Biochemist: This site mixes exposed leucines and an isoleucine with aspartates and glutamates, so a binder has to cover greasy patches while accommodating the negative charges beside them. The target is a DUF1871 domain-containing protein from Bacteroidota.

Its sequence is: MKNIIKGINQILAEWDPLDLGGDISSDEYQSYVPQIMKHIKNEKSLTYCLEQIFINNLETGYDRNNDEHKKKLAAVVEKIIKLQT

The starting minibinder, 93 residues long, is: SMAAQLDYIRDKIQELKDKGYISPATFKSWGHAYRDMKKLYNRILKLQKQIAEGTGGDPEDLKQQLQEDKEELEQMMDNQIQQLEQAEQENSQ

Predicted complex (target, then binder):
């Protein structure tokens, strides 16, 4: 449990979609972890959850029709799902 | 530019933390403020793109929102820079 929470936070901080950088990024995405935890067993719902965070909360310019944005998001989804094993 | 000022703020927050000039609580507070500034900057970029492409609704409404967001971001940046410079001055004496 605690290792999964820590792992999600680390994945988000390394991804750093707002380009906050350095030690700032390590603490600024933690608030999304509880929401993400609800979806870690379902790849499709996790993908949707992360897309909603990107579009609505972080203002990242994520475009669902952009293949590169989708590839980057899918890599994050895969890393999070793999934390369970 | 706004991008350059944001980079300066980020780098200075990190520098003052590394020097021990600001407390962990202050670092967290200023990190959160920086995150909010970045979100607003991204919205400004989105509005500029929408205006240039003719999307997102009435261009006069978008231009008004863009101006308001720019003014807000400039105020947030000015306030943060003042705090950074004060903390640096107080600790480097």
């Amino acid at each position: 449990m605690k290792n999964i929470i820590k792992g999600i936070n680390q994945i988000l901080a390394e991804w750093d979609p707002l380009d906050l950088g350095g030690d700032i990024s390590s603490d600024e995405y933690q608030s999304y972890v509880p929401q993400i935890m609800k979806h870690i067993k379902n790849e499709k719902s996790l993908t949707y959850c992360l897309e909603q965070i990107f579009i609505n909360n972080l203002e990242t310019g994520y475009d669902r029709n952009n293949d590169e944005h989708k590839k980057k998001l899918a890599a994050v989804v895969e890393k999070i799902i793999k934390l369970q094993t | 530019s706004m991008a350059a000022q944001l980079d300066y703020i980020r780098d200075k927050i990190q520098e003052l933390k590394d020097k021990g000039y600001i407390s962990p609580a202050t670092f967290k507070s200023w990190g959160h403020a920086y995150r909010d500034m970045k979100k607003l900057y991204n919205r400004i970029l989105k509005l500029q793109k929408q205006i240039a492409e003719g999307t997102g609704g009435d261009p006069e409404d978008l231009k008004q929102q863009l101006q308001e967001d720019k003014e807000e971001l400039e105020q947030m940046m000015d306030n943060q820079i003042q705090q950074l410079e004060q903390a640096e001055q107080e600790n480097s004496q």

Structural biologist: Every structure and binding outcome here is computed, and none is measured. The binder's first helix lies against target D23 and I24, while its second runs past target L18, L20, E28, L58 and E59. Each variant is compared with the parent, meaning the best design so far.

Biochemist: Take K38→L. This second-helix lysine hydrogen-bonds to the backbone of target L18 and rests against L20. What does leucine do?

Structural biologist: The variant is predicted to bind far worse, and the parent stays. No reliable bound arrangement emerges, so there are no new contacts to interpret. Leucine's side chain cannot donate a hydrogen bond, which suggests that the lysine's link to the target backbone is an important anchor.

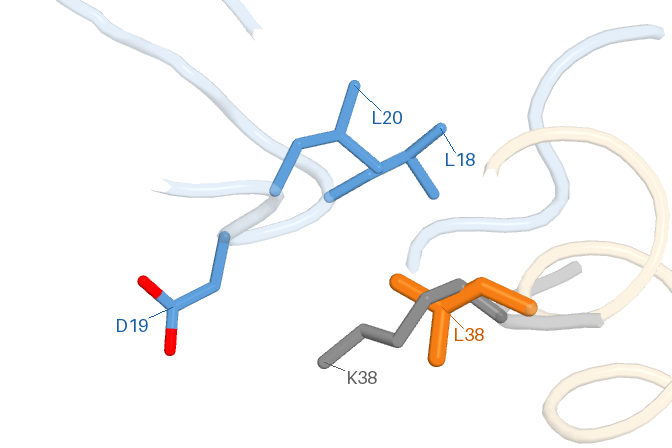
K38→L near target L18, D19 and L20, with the old side chain in gray, the new one in orange and target residues in blue. Throughout, dashed lines are the polar contacts of just the one model drawn; the text counts only contacts that most of the models share.

Biochemist: What about R35→Y? The arginine, also in the second helix, lies against target L18, L20 and E28, forming both a salt bridge and a backbone hydrogen bond with E28.

Structural biologist: That is predicted to be neutral, so it isn't kept. Tyrosine contacts target L18, E28 and L58 and hydrogen-bonds to target Y32. Those interactions may roughly repay the lost salt bridge.

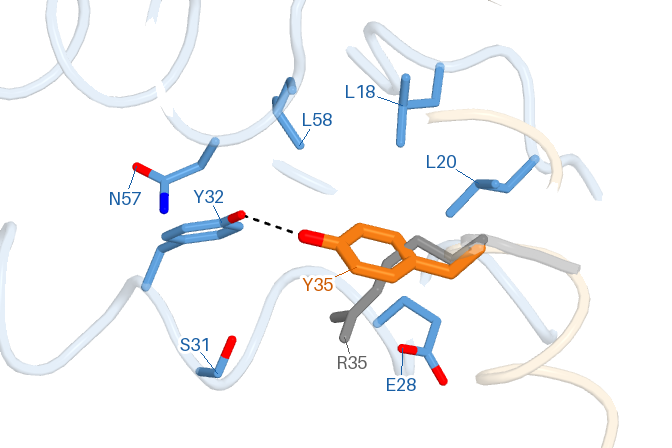
R35→Y among target L18, L20, E28, Y32 and L58.

Biochemist: Its neighbor, binder Y34, covers target L20 and I24. How does Y34→L fare?

Structural biologist: Predicted binding is about the same, and tyrosine remains. Leucine touches L20 but not I24. Elsewhere, binder R10 gains a salt bridge to target D19, while two hydrogen bonds to the target backbone disappear. A smaller hydrophobic side chain seems adequate here.

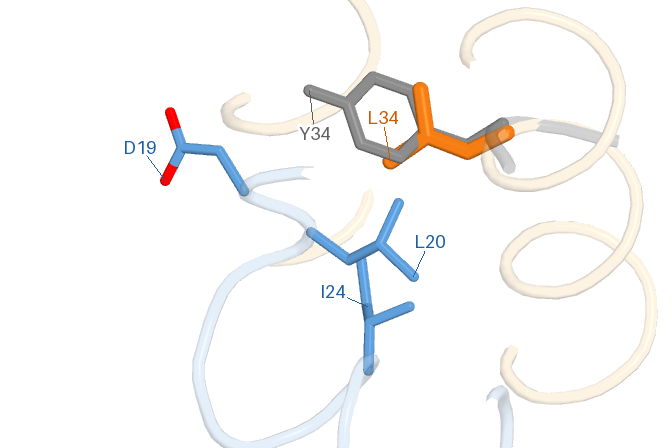
Y34→L beside target D19, L20 and I24.

Biochemist: In the first helix, Q14 sits against target D23 and hydrogen-bonds to its side chain and backbone. What happens with Q14→E?

Structural biologist: Predicted affinity hardly moves, and the parent stands. Glutamate contacts target G22 and D23 and hydrogen-bonds to the backbone of D23 and I24. It also puts a negative charge near D23, so attraction and repulsion may cancel.

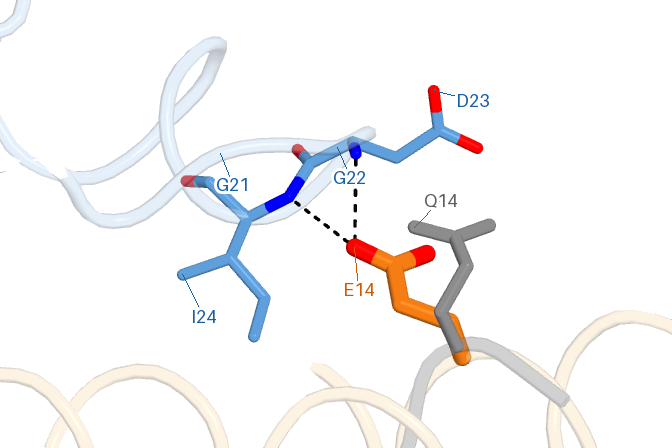
Q14→E beside target G21, G22, D23 and I24.

Biochemist: Consider R35→K/K39→V. R35 has its contacts with target L18, L20 and E28. K39, one turn along, touches target L18 and L58 and hydrogen-bonds to the N57 backbone.

Structural biologist: Together they are predicted to stabilize the complex, and this variant becomes the parent. K35 keeps the packing but loses the salt bridge and hydrogen bond to E28. V39 gives up the N57 bond and nestles against target L18, L58 and E59. A compact hydrophobic group plausibly suits those leucines, though this comparison can't apportion the credit.

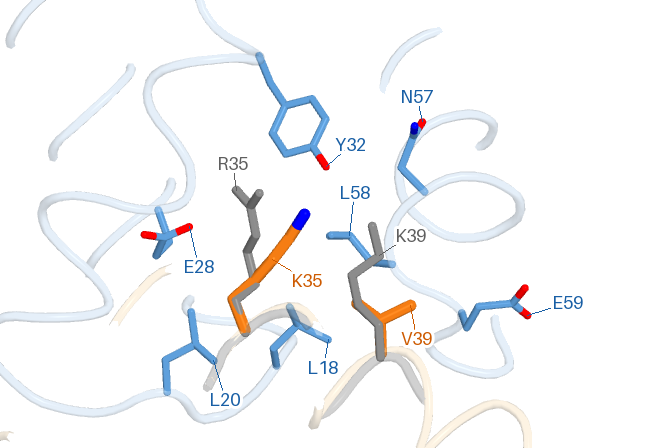
R35→K/K39→V among target L18, L20, E28, L58 and E59.

Biochemist: And K28→Y/N42→Q? Both are in the second helix. Binder K28 only grazes target D27 and E28, while N42 contacts target E59 and hydrogen-bonds to its backbone.

Structural biologist: The predicted effect is negative, so neither is carried forward. Y28 settles against target D27, and Q42 still touches E59 but loses the hydrogen bond. Glutamine's extra methylene may misplace the amide, although removing a lysine near two acids could also contribute.

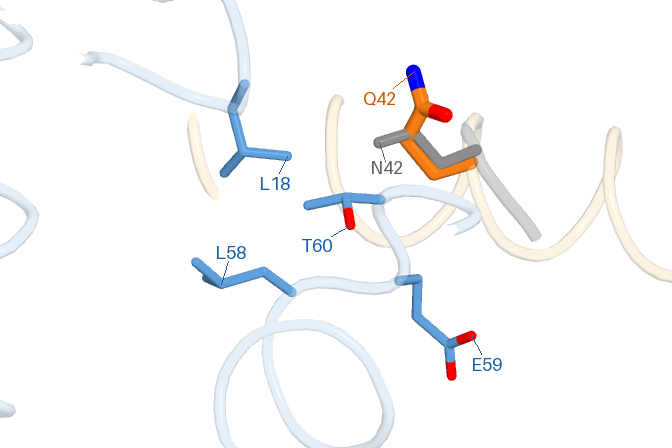
N42→Q beside target L58, E59 and T60.

Biochemist: What of H32→N/R43→T, on the same helix? Binder H32 leans on target E28 and hydrogen-bonds to it through both backbone and side chain. R43 lies against target E59.

Structural biologist: This pair is predicted to bind more weakly, and the parent is retained. N32 preserves the hydrogen bonds but not the packing, and T43 scarcely reaches E59. Lost surface contact or lost positive charge could be responsible, and the two changes can't be separated.

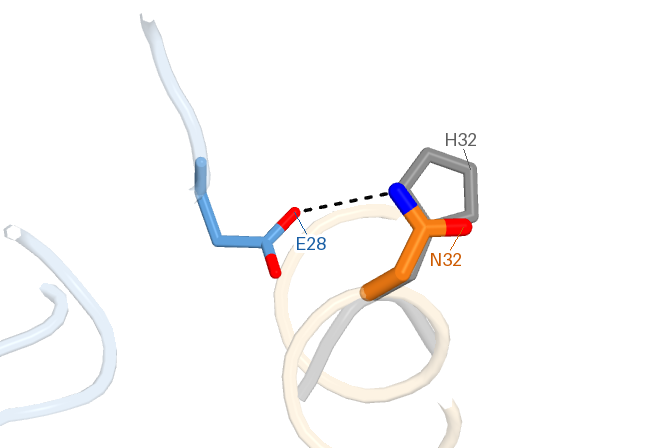
H32→N next to target E28.

Biochemist: The parent's K35 rests on target L18, L20 and E28. What does K35→Y do?

Structural biologist: It is predicted to bind more tightly, giving us a new parent with Y35 and V39. The ring keeps all three contacts, adds target L58 and hydrogen-bonds to target Y32. Binder R10 also engages target D19 and L20, and binder I13 meets I24. Tyrosine probably fills this leucine-lined patch better than lysine while still offering a polar tip.

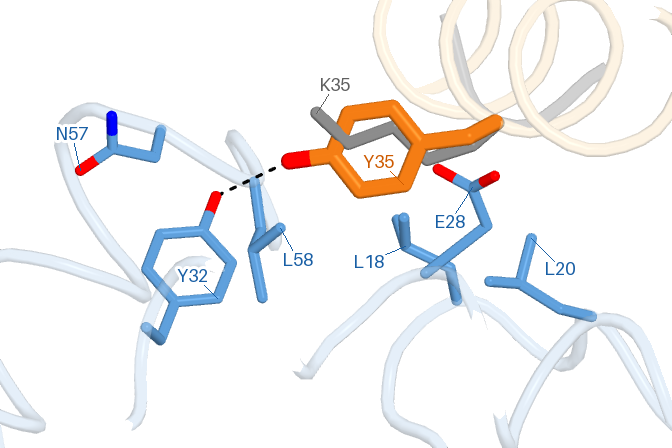
K35→Y among target L18, L20, E28, Y32 and L58.

Biochemist: Suppose the original residue returns, with Y35→R. The tyrosine spans target L18, L20, E28 and L58 and bonds to Y32.

Structural biologist: That is predicted to be deleterious, so tyrosine stays. Arginine hydrogen-bonds to target Y32 and the E28 backbone, but loses L18 and L58 and forms no salt bridge. The added R10 and I13 contacts go too. Arginine and tyrosine are comparable when the binder has K39, so the ring's advantage appears to depend on having valine there.

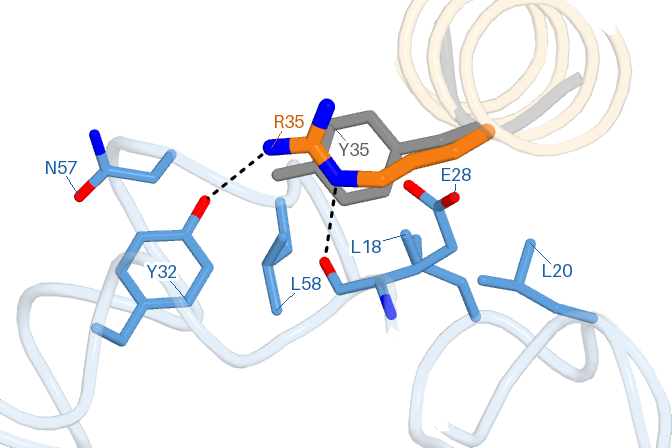
Y35→R among target L18, L20, E28, Y32 and L58.

Biochemist: Binder F27, early in the second helix, contacts target D23 and I24. How about F27→H?

Structural biologist: The predicted effect is negligible, and phenylalanine is kept. Histidine holds on to D23 but not I24, and binder Q14 loses some contact with D23. Those interactions appear dispensable in this parent.

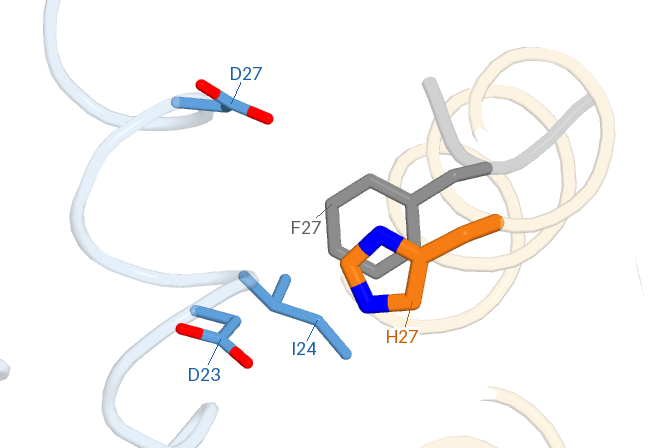
F27→H near target D23, I24 and D27.

Biochemist: In the current parent, V39 touches only target L18. What comes of V39→M?

Structural biologist: Methionine is predicted to destabilize the complex severely and is not adopted. It reaches target L18, L58 and E59, but other contacts vanish: binder R10 with target D19, binder K38's packing with L18, and binder N42 with the L58 backbone. N42 bonds to the E59 backbone instead. The longer side chain may shift how the helix sits, though the contacts don't fully explain so large a penalty.

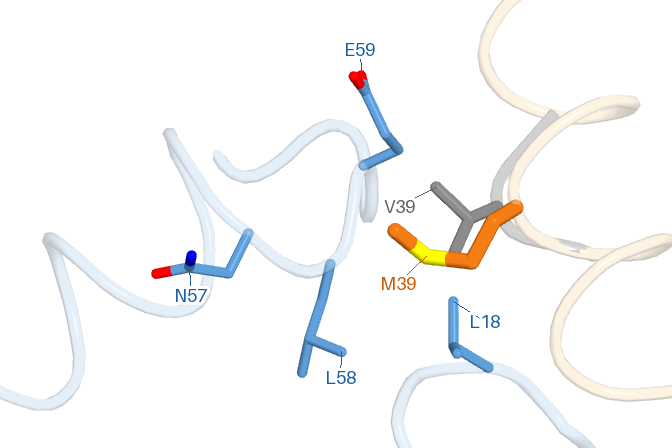
V39→M beside target L18, N57, L58 and E59.

Biochemist: Further along that helix, K46 forms a salt bridge with target E59. What about K46→R?

Structural biologist: The variant is predicted to bind better and takes over as parent. The salt bridge persists, and binder N42 gains a hydrogen bond to the E59 backbone, although binder I13 loses target I24. Arginine's broad guanidinium group may hold the carboxylate in a geometry that also suits N42.

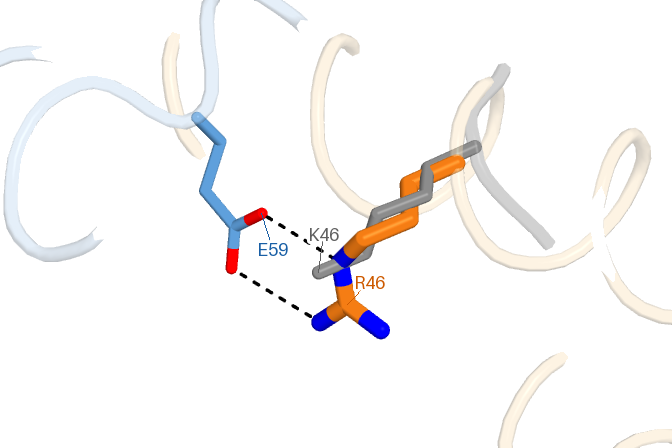
K46→R next to target E59.

Biochemist: Binder Y34 now contacts just target L20. What does removing its hydroxyl, with Y34→F, do?

Structural biologist: It is predicted to be neutral, leaving the parent unchanged. Phenylalanine makes the same contact, and binder I13 regains target I24. Taken with the leucine variant, this suggests that covering L20 needs neither the hydroxyl nor the ring.

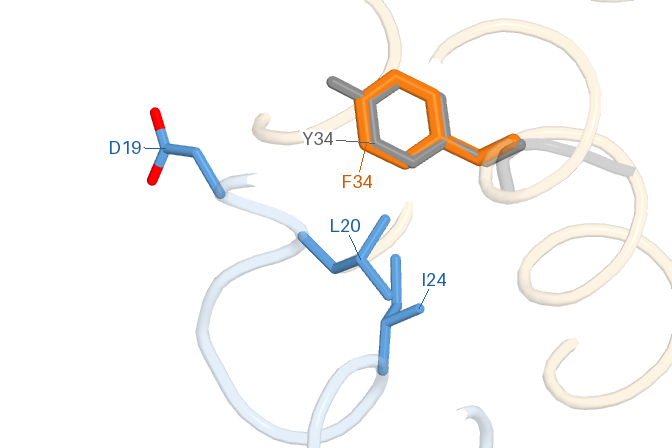
Y34→F beside target D19, L20 and I24.

Biochemist: And R46→Y, replacing the arginine that pairs with target E59?

Structural biologist: Here the predicted effect is negative, so arginine stays. Tyrosine finds no lasting contact with the target, and binder R43 also comes away from E59. Since lysine and arginine both form the salt bridge, positive charge is probably what this position needs.

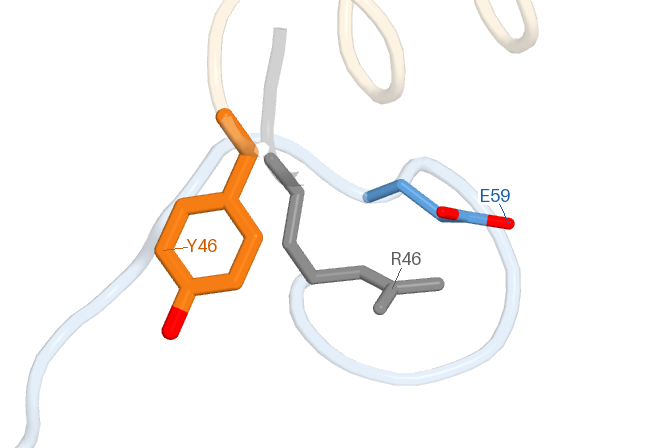
R46→Y near target E59.

Biochemist: What happens with V39→K, which restores the starting lysine where valine touches target L18?

Structural biologist: Lysine is predicted to bind worse, and valine is retained. K39 merely brushes target L18 and N57, and binder K17 loses its packing with target D23. This single change supports valine's value in the present parent. With methionine also disfavored, the position seems to need a side chain that is short as well as hydrophobic.

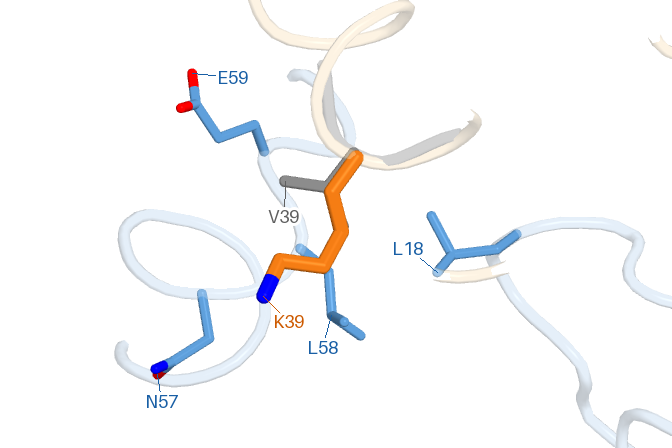
V39→K beside target L18, N57, L58 and E59.

Biochemist: Binder H32 still leans on target E28 and makes its two kinds of hydrogen bond. How does H32→K compare?

Structural biologist: Predicted binding is essentially unchanged, so histidine stays. Lysine keeps only the hydrogen bond from its own backbone and forms no salt bridge with E28, while binder I13 touches target I24 again. The histidine's side-chain contacts therefore look replaceable.

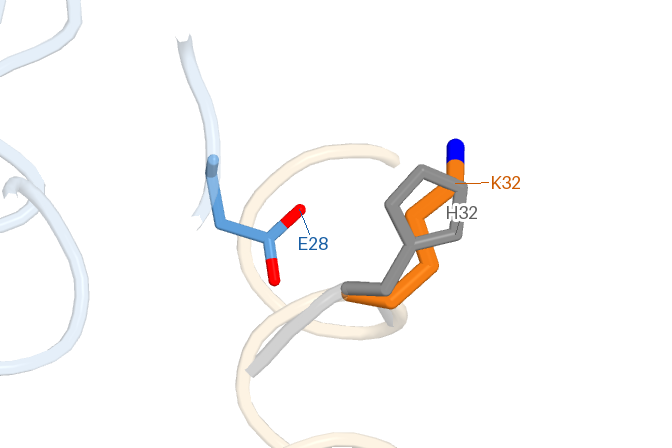
H32→K next to target E28.

Biochemist: Which design comes out best overall?

Structural biologist: The one carrying R35→Y/K39→V/K46→R. It is predicted to bind far better than the starting design, and its interface is modelled with confidence.

Its sequence is: SMAAQLDYIRDKIQELKDKGYISPATFKSWGHAYYDMKVLYNRILRLQKQIAEGTGGDPEDLKQQLQEDKEELEQMMDNQIQQLEQAEQENSQ

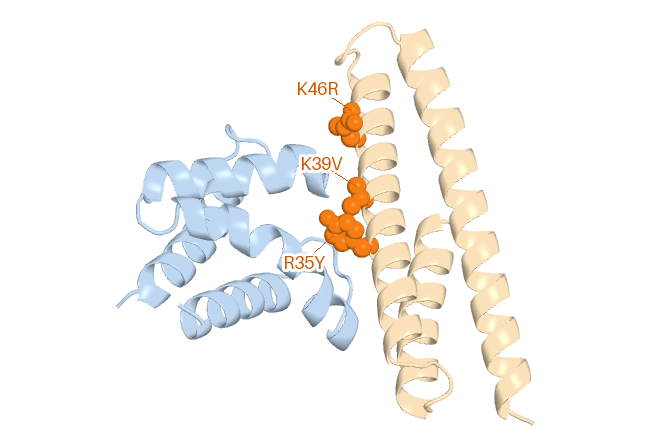
The whole final complex, with the target in pale blue, the binder in pale orange and side chains that differ from the start as orange spheres.

Biochemist: So what does this target want from a binder?

Structural biologist: The predictions favor a second helix that covers the target's leucines and adds polar anchors beside them. Binder position 35 suits a tyrosine, spanning target L18, L20 and L58 and bonding to Y32, when paired with a compact valine at 39. Position 38 favors lysine, with its hydrogen bond to the target L18 backbone. Position 46 wants positive charge for target E59, preferably arginine. N42 and R43 also meet E59 and look worth keeping, though the evidence comes only from paired changes.

There is more latitude at binder positions 14, 27, 32 and 34, where the single changes are predicted to be neutral. The predictions argue most strongly against leucine at 38 and methionine at 39. They also disfavor lysine at 39, tyrosine at 46, and lysine or arginine at 35 once V39 is in place.